A minibinder for a DinB-like protein

The binder covers a mostly helical surface on a DinB-like domain-containing protein from unclassified Chloroflexota. This surface joins the target's N-terminal helix to helices and short strands later in the chain, and mixes aromatic with charged side chains.

Target: MKQLLEYRADLLARLARQPGELAEAANAVPEAERTVRRVSGDYTLHRLLAHVRDLEALAFLPRLRRILTEDSPRLEAFPSHHWSLESYQPDEPMTGILADFARAREAALALLRPLPSEGWGRTGFHPPSGPRTAQWWAERIYTHAREHLDEIRHAVNTSSTD

Starting binder, 92 residues: DEEERRRNRRRYRRIERRIEELIIEIYKLLKKGKINKKDAKKLIKLLKEALRLLKQLFQIGSGSFTDRAYREALAFVDFVSFMVDLVVDRNR

A model of the two together, with the target as the first chain:
Amino acid sequence: MKQLLEYRADLLARLARQPGELAEAANAVPEAERTVRRVSGDYTLHRLLAHVRDLEALAFLPRLRRILTEDSPRLEAFPSHHWSLESYQPDEPMTGILADFARAREAALALLRPLPSEGWGRTGFHPPSGPRTAQWWAERIYTHAREHLDEIRHAVNTSSTD
Amino acid sequence: DEEERRRNRRRYRRIERRIEELIIEIYKLLKKGKINKKDAKKLIKLLKEALRLLKQLFQIGSGSFTDRAYREALAFVDFVSFMVDLVVDRNR
Repeated sequence: MKQLLEYRADLLARLARQPGELAEAANAVPEAERTVRRVSGDYTLHRLLAHVRDLEALAFLPRLRRILTEDSPRLEAFPSHHWSLESYQPDEPMTGILADFARAREAALALLRPLPSEGWGRTGFHPPSGPRTAQWWAERIYTHAREHLDEIRHAVNTSSTD
Repeated sequence: DEEERRRNRRRYRRIERRIEELIIEIYKLLKKGKINKKDAKKLIKLLKEALRLLKQLFQIGSGSFTDRAYREALAFVDFVSFMVDLVVDRNR
């Protein structure tokens, strides 16, 4: 199982790099285009960044905290689509959104870095996902941000040919 | 005592079942062409090695299976489950 420890160190390093990667991809889009340029279906860059920040700060980080501090907690579902429709503020500064995401990610890393090996097996029940470990949630945190980062990068490359 | 031994047997069997289900899933994905032979072999080898180690831990001494070992096994199974998903996405 030494390979899993090395994998976890790599996962933590990848998690730590994502705020910078997200900021770089977002800043590559001209300011005038950020609230009108679609990057994921009907989501503009600005709206997608708010979504990514909200999932990190309001869903993933609280779930990870509860898994690591409570015994087998029942985790609340996050209504991401409904939340995006009701809470989105198009005049919110992009720099603030990115700073919020970075702060939430750093809080998650502060929980994971000192986590002993058996702590990665602590489990919470999330109705949509079922019972999942801290290991699973760390992977989910990474892949959610990676998925949307890939969408931004793809849309920028595709639109630049037009 | 006897209650602890029953709990440990239940936990071991739960992990064993999850590992077997993942192996079956990998074979199904291989048959459907969703994963190549090299990746399937690597993942199955990891799962079989994990099962061997868990069986050994379960049998050591009076067959004790600590909360620590159980949590580590759960994390490992979730890790492999995510690896299956990533390999499937990469082979599309």

Every structure here, and every gain or loss of binding, is computed rather than measured. Each trial makes two swaps in the parent, meaning the best binder so far.

Trial 1. Q: On binder helix 3, Arg71 rests against target Glu118, Gly121 and Arg122, while Leu74 grazes Gly121, Thr123 and Thr133. Do Arg71→Glu and Leu74→Lys hurt predicted binding? A: Yes, badly, and no reliable pose emerges. Glutamate should relieve repulsion from target Arg122, but it would face the acidic Glu118, which may cost more.

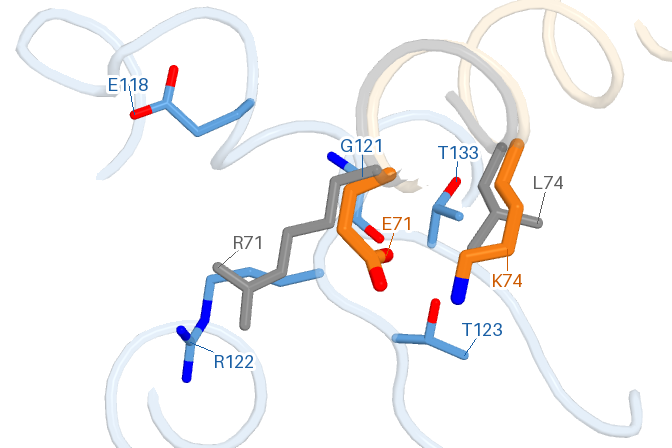
Arg71→Glu and Leu74→Lys, laid onto the parent's pose near target Glu118, Arg122 and Thr133, with old side chains gray, new ones orange and target residues blue. Throughout, dashed lines are the polar contacts of just the one model drawn; only those that persist from model to model count as bonds in the text.

Trial 2. Q: Binder Arg18, on helix 1, lies near target Arg132, and Arg71 near target Arg122. Suppose Arg18→Ile and Arg71→Ile were present: would predicted binding be poorer? A: Yes, much poorer, with no trustworthy placement. Removing two like-charge pairings is not enough, perhaps because isoleucine lacks Arg71's reach.

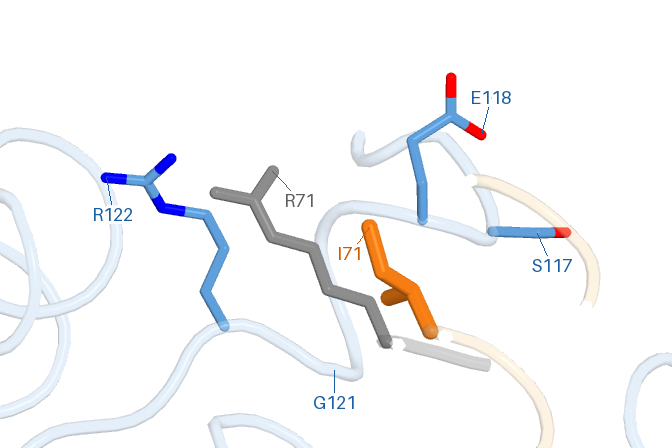
Arg71→Ile beside target Glu118, Gly121 and Arg122.

Trial 3. Q: Binder Glu20, on helix 1, has no steady partner; Phe79, on helix 3, sits against target Leu4, Tyr7 and Gln135. Should Glu20→Asp with Phe79→Met keep, gain or lose binding? A: A gain is predicted, and this becomes the parent. Asp20 stays unengaged and Met79 meets the same three residues. Flexible methionine may fit them more comfortably than a rigid ring, though neither swap is tested alone.

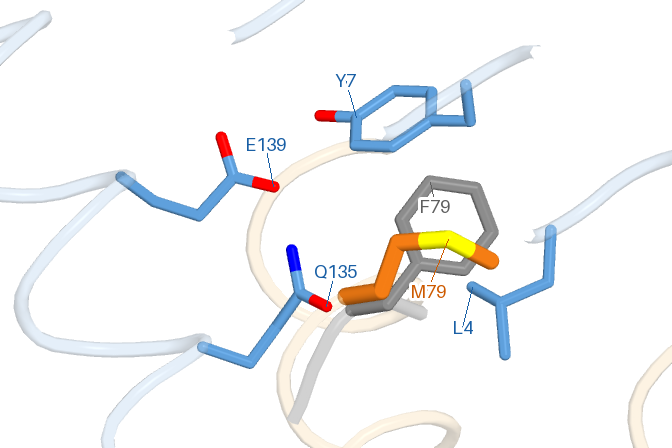
Phe79→Met among target Leu4, Tyr7 and Gln135.

Trial 4. Q: On binder helix 3, Arg68 leans on target Glu118. Asp78 touches target Trp136 and hydrogen-bonds to Thr133, including its backbone. Would Arg68→Lys and Asp78→Tyr give a firmer predicted hold? A: No, a far weaker one, without a dependable pose. Lysine keeps the charge, so suspicion falls on tyrosine, which is probably too bulky to reproduce aspartate's hydrogen bonds.

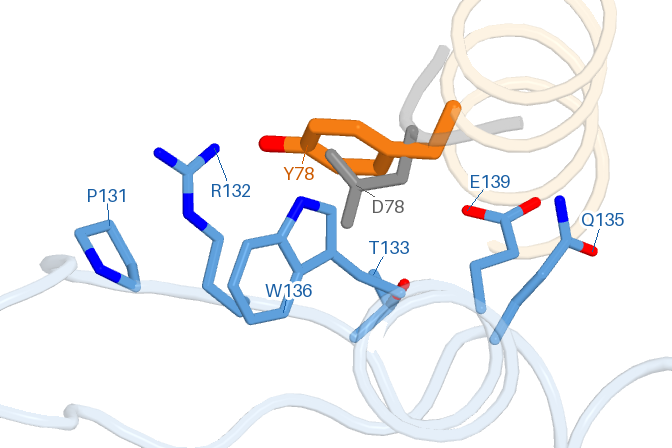
Asp78→Tyr near target Thr133 and Trp136.

Trial 5. Q: Binder Arg71 touches target Glu118 and Gly121; its neighbor Glu72 touches target Ser117 and Glu118. Is the Arg71→Asn, Glu72→His version expected to bind better than the parent? A: No, far worse, and its position is uncertain. These shorter side chains may fail to cover the surface around Glu118.

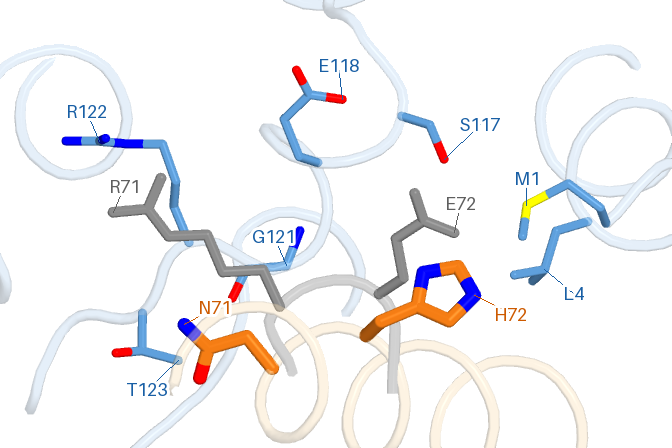
Arg71→Asn and Glu72→His near target Ser117, Glu118 and Arg122.

Trial 6. Q: Binder Arg71 and Glu72 sit near like charges, target Arg122 and Glu118 respectively. Where does Arg71→Tyr with Glu72→Lys land relative to the parent? A: Far below it in predicted binding, with no convincing pose. Lysine ought to complement Glu118, so simple charge matching does not explain this result.

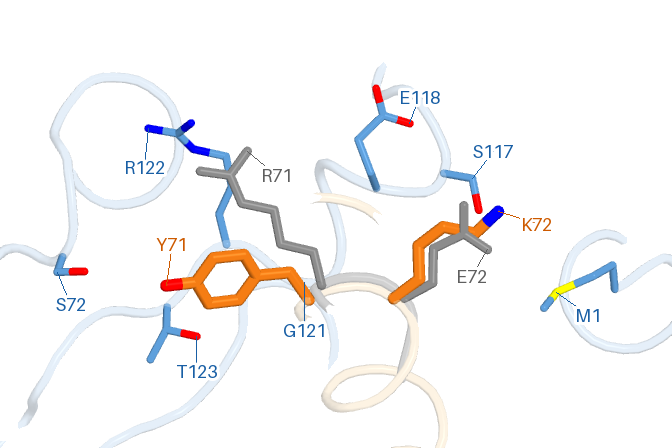
Arg71→Tyr and Glu72→Lys, laid onto the parent's pose by target Ser117, Glu118 and Arg122.

Trial 7. Q: Binder Arg14, on helix 1, brushes target Pro131, and Arg68 contacts target Glu118. Do Arg14→Ala and Arg68→Tyr hurt predicted binding? A: Yes, binding is expected to suffer. Ala14 has no steady contact, while Tyr68 still reaches Glu118. The ring offers that acid no positive charge, which may account for the decline.

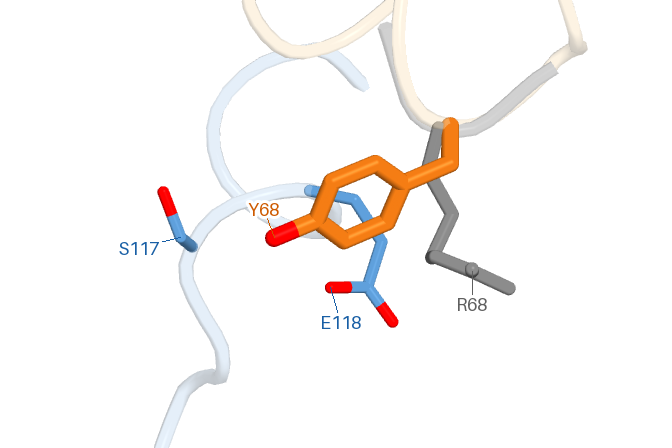
Arg68→Tyr beside target Ser117 and Glu118.

Trial 8. Q: Binder Arg71 meets target Glu118 and Gly121; farther along helix 3, Phe82 lies against target Trp136, Glu139 and Thr143. With Arg71→Tyr and Phe82→Asp, would the modelled binder be poorer? A: Yes, by a wide margin, and it cannot be reliably placed. Aspartate would replace a broad nonpolar ring with a negative charge beside Glu139, although Tyr71 is also suspect.

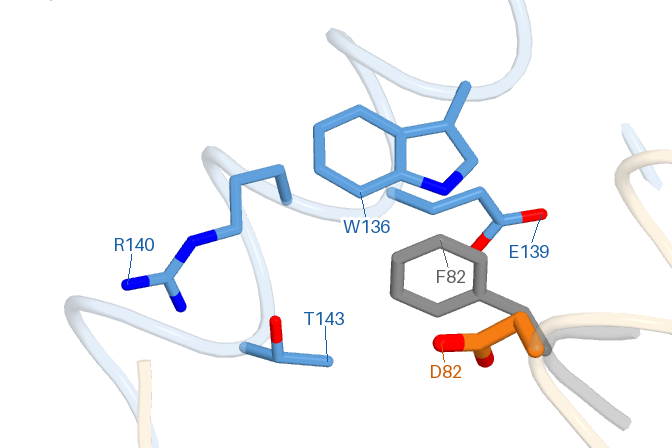
Phe82→Asp, laid onto the parent's pose by target Trp136, Glu139, Arg140 and Thr143.

Trial 9. Q: Binder Arg71 covers target Glu118 and Gly121, whereas Ser81, on the same helix, has no lasting contact. Should Arg71→Gly with Ser81→Ala keep, gain or lose binding? A: A large loss is predicted, leaving no credible pose. Glycine is the likelier cause, since it removes the contacting side chain and tends to loosen helices.

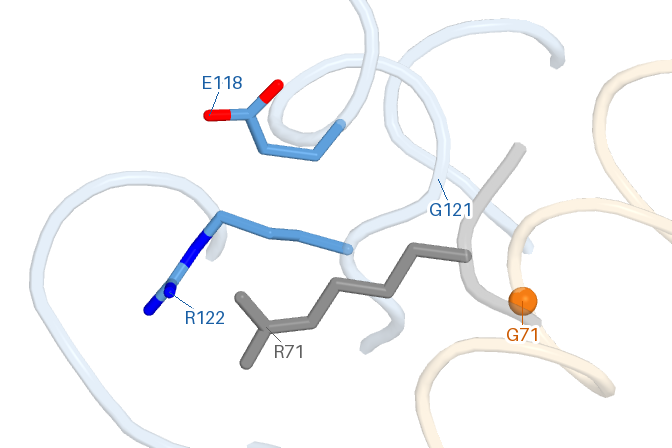
Arg71→Gly near target Glu118, Gly121 and Arg122.

Trial 10. Q: Binder Glu72 adjoins target Ser117 and Glu118, and Phe82 adjoins target Trp136, Glu139 and Thr143. Would Glu72→Asp and Phe82→Ile hold on more firmly? A: No, much less firmly by prediction, and the pose is unresolved. The swaps preserve charge and hydrophobicity respectively, so length or shape probably matters at one site or both.

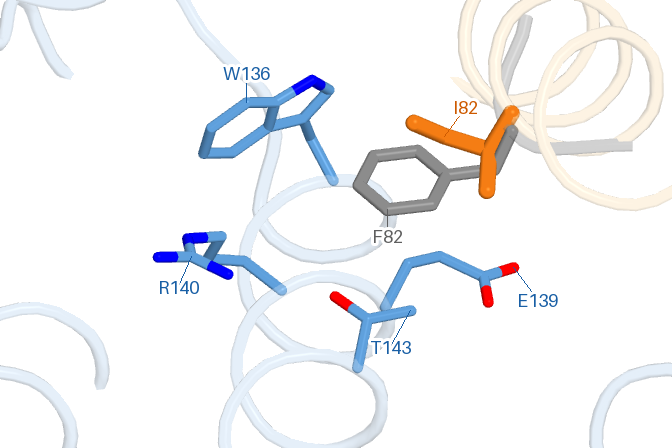
Phe82→Ile, laid onto the parent's pose by target Trp136, Glu139 and Thr143.

Trial 11. Q: Binder Glu16 and Tyr27, both on helix 1, make no steady target contact. Is the Glu16→Met, Tyr27→Phe version predicted to outdo the parent? A: Yes, by far, and it becomes the parent. Phe27 settles against target Gln3, Leu4 and Tyr7, Met16 just reaches target Met1, and binder Met79 gives up Leu4. Without a hydroxyl to bury, the ring may suit this largely nonpolar patch better, though Met16 could share the credit.

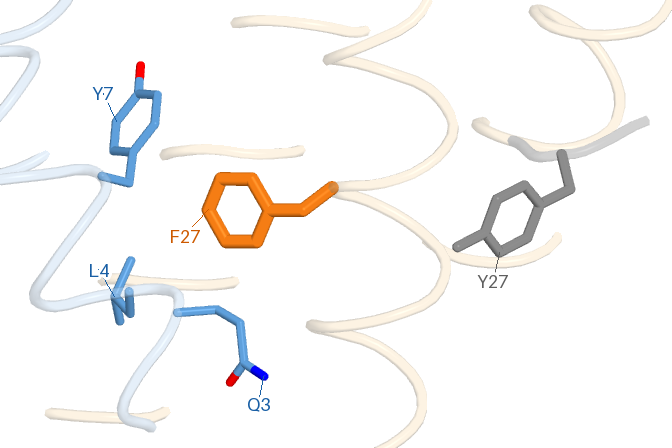
Tyr27→Phe by target Gln3, Leu4 and Tyr7, with the old binder laid onto the new pose.

Trial 12. Q: Binder Phe27 lies on target Gln3, Leu4 and Tyr7, and Glu72 on target Ser117 and Glu118. Where does Phe27→Tyr with Glu72→Tyr land? A: Far below the parent in predicted binding. The pose shifts: Tyr27 disengages and Tyr72 touches target Met1. Binder Arg68 and Arg71 leave Glu118, while Arg14 and Arg18 approach the like-charged target Arg132. This fits a preference for phenylalanine at 27, but Tyr72 may also drive the shift.

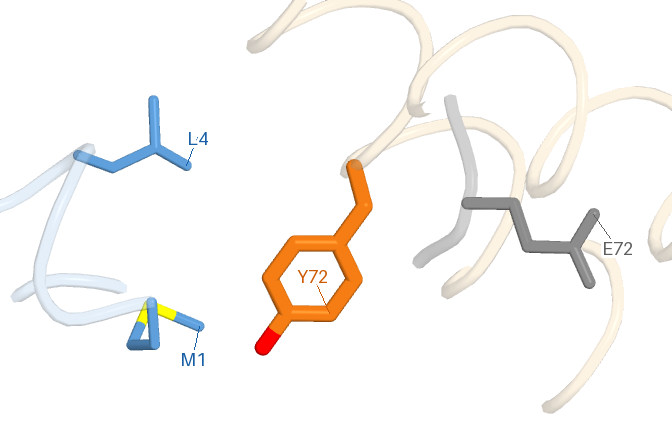
Glu72→Tyr near target Met1 and Leu4, with the old binder laid onto the new pose.

Trial 13. Q: Binder Gln56, on helix 2, has no steady partner; Phe82 spans target Trp136, Glu139, Arg140 and Thr143. Do Gln56→Lys and Phe82→His hurt predicted binding? A: Yes, severely. Lys56 stays clear of the target. His82 hydrogen-bonds to Glu139 and keeps Thr143, but loses Trp136 and Arg140. Binder Met79 and Met83 pick up target Leu4 and Tyr7, yet Phe27 loses its whole patch. The smaller, more polar ring may seat the binder differently.

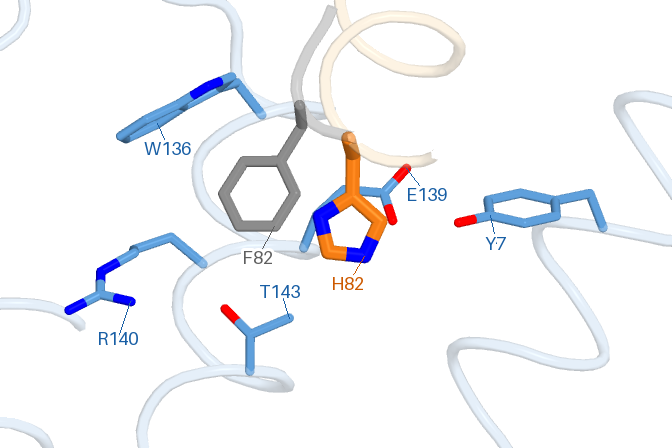
Phe82→His among target Trp136, Glu139, Arg140 and Thr143.

Trial 14. Q: On binder helix 3, Thr66 lacks steady contacts, and Ala75 nestles against target Trp120 and Gln135. Suppose Thr66→Gly and Ala75→Thr were present: would predicted binding be poorer? A: Yes, much poorer, with no reliable placement. Branched threonine may crowd a spot sized for a methyl group, and glycine may weaken the helix.

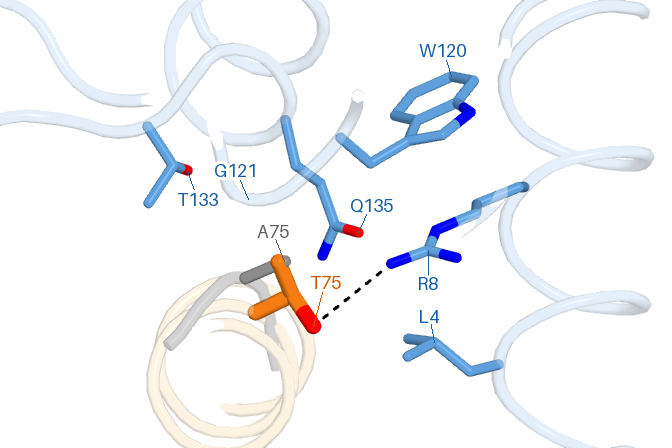
Ala75→Thr near target Trp120 and Gln135.

Trial 15. Q: Binder Glu72 abuts target Ser117 and Glu118, while Phe82 covers target Trp136, Glu139, Arg140 and Thr143. Should Glu72→Leu with Phe82→His keep, gain or lose binding? A: It is expected to lose heavily, and no clear pose forms. Leucine may suit its polar surroundings poorly, but His82 could explain the loss by itself.

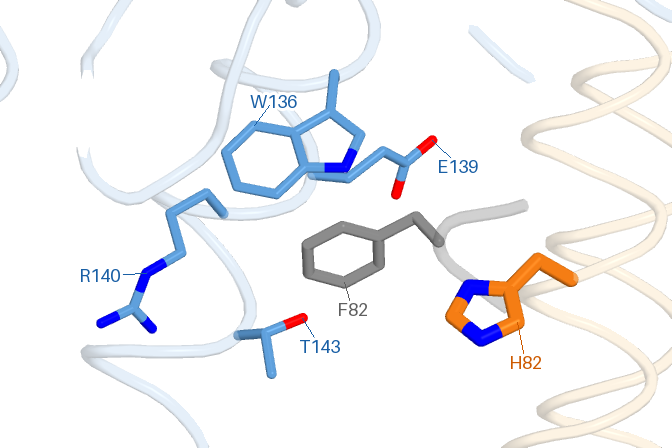
Phe82→His, laid onto the parent's pose by target Trp136, Glu139 and Thr143.

Trial 16. Q: Binder Phe76, on helix 3, only skims target Leu4; Phe82 rests on target Trp136, Glu139, Arg140 and Thr143. Would Phe76→Tyr and Phe82→His give a firmer predicted hold? A: No, a far weaker one. Tyr76 touches target Met1, and His82 keeps the first three partners while hydrogen-bonding to Thr143. As in trial 13, binder Phe27 disengages and Arg18 nears target Arg132, suggesting that histidine's hydrogen bond comes with a poorer overall fit.

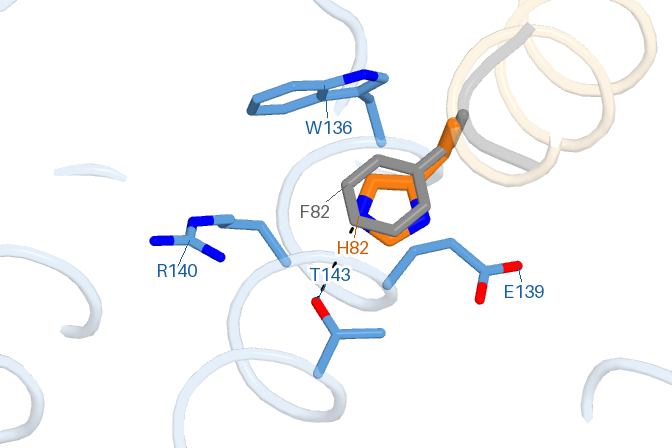
Phe82→His beside target Trp136, Glu139, Arg140 and Thr143.

The best design comes from trial 11 and carries Glu16→Met, Glu20→Asp, Tyr27→Phe and Phe79→Met. It is predicted to bind far better than the start, through a confidently modelled interface.

Final binder: DEEERRRNRRRYRRIMRRIDELIIEIFKLLKKGKINKKDAKKLIKLLKEALRLLKQLFQIGSGSFTDRAYREALAFVDMVSFMVDLVVDRNR

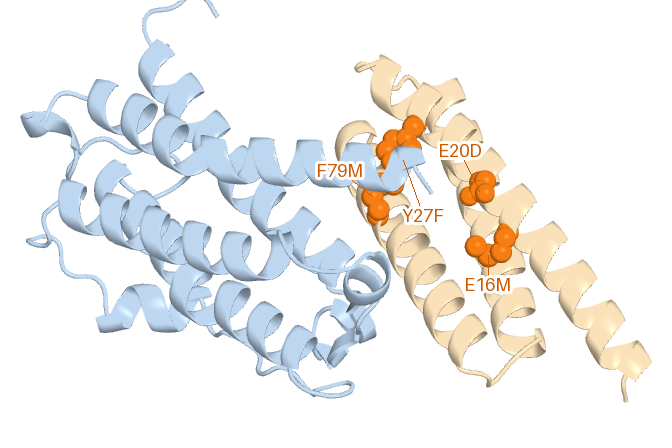
The whole final complex, target pale blue and binder pale orange, with side chains that differ from the start as orange spheres.

What does this target want? Because swaps come in pairs, preferences at single positions remain inferences. The predictions favor a binder that lays helix 3 across the site, with phenylalanine at 82 against target Trp136, aspartate at 78 hydrogen-bonding to target Thr133, leucine at 74 beside that threonine, and a small alanine at 75 against target Trp120. On the target's N-terminal helix they favor nonpolar side chains: methionine at binder position 79 and, from helix 1, phenylalanine at 27. Around target Glu118 they favor keeping binder Arg68, Arg71 and Glu72, despite nearby like charges. They argue against replacing those three for charge matching alone, adding bulk at 75 or 78, restoring the hydroxyl at 27, or putting a smaller or polar residue at 82.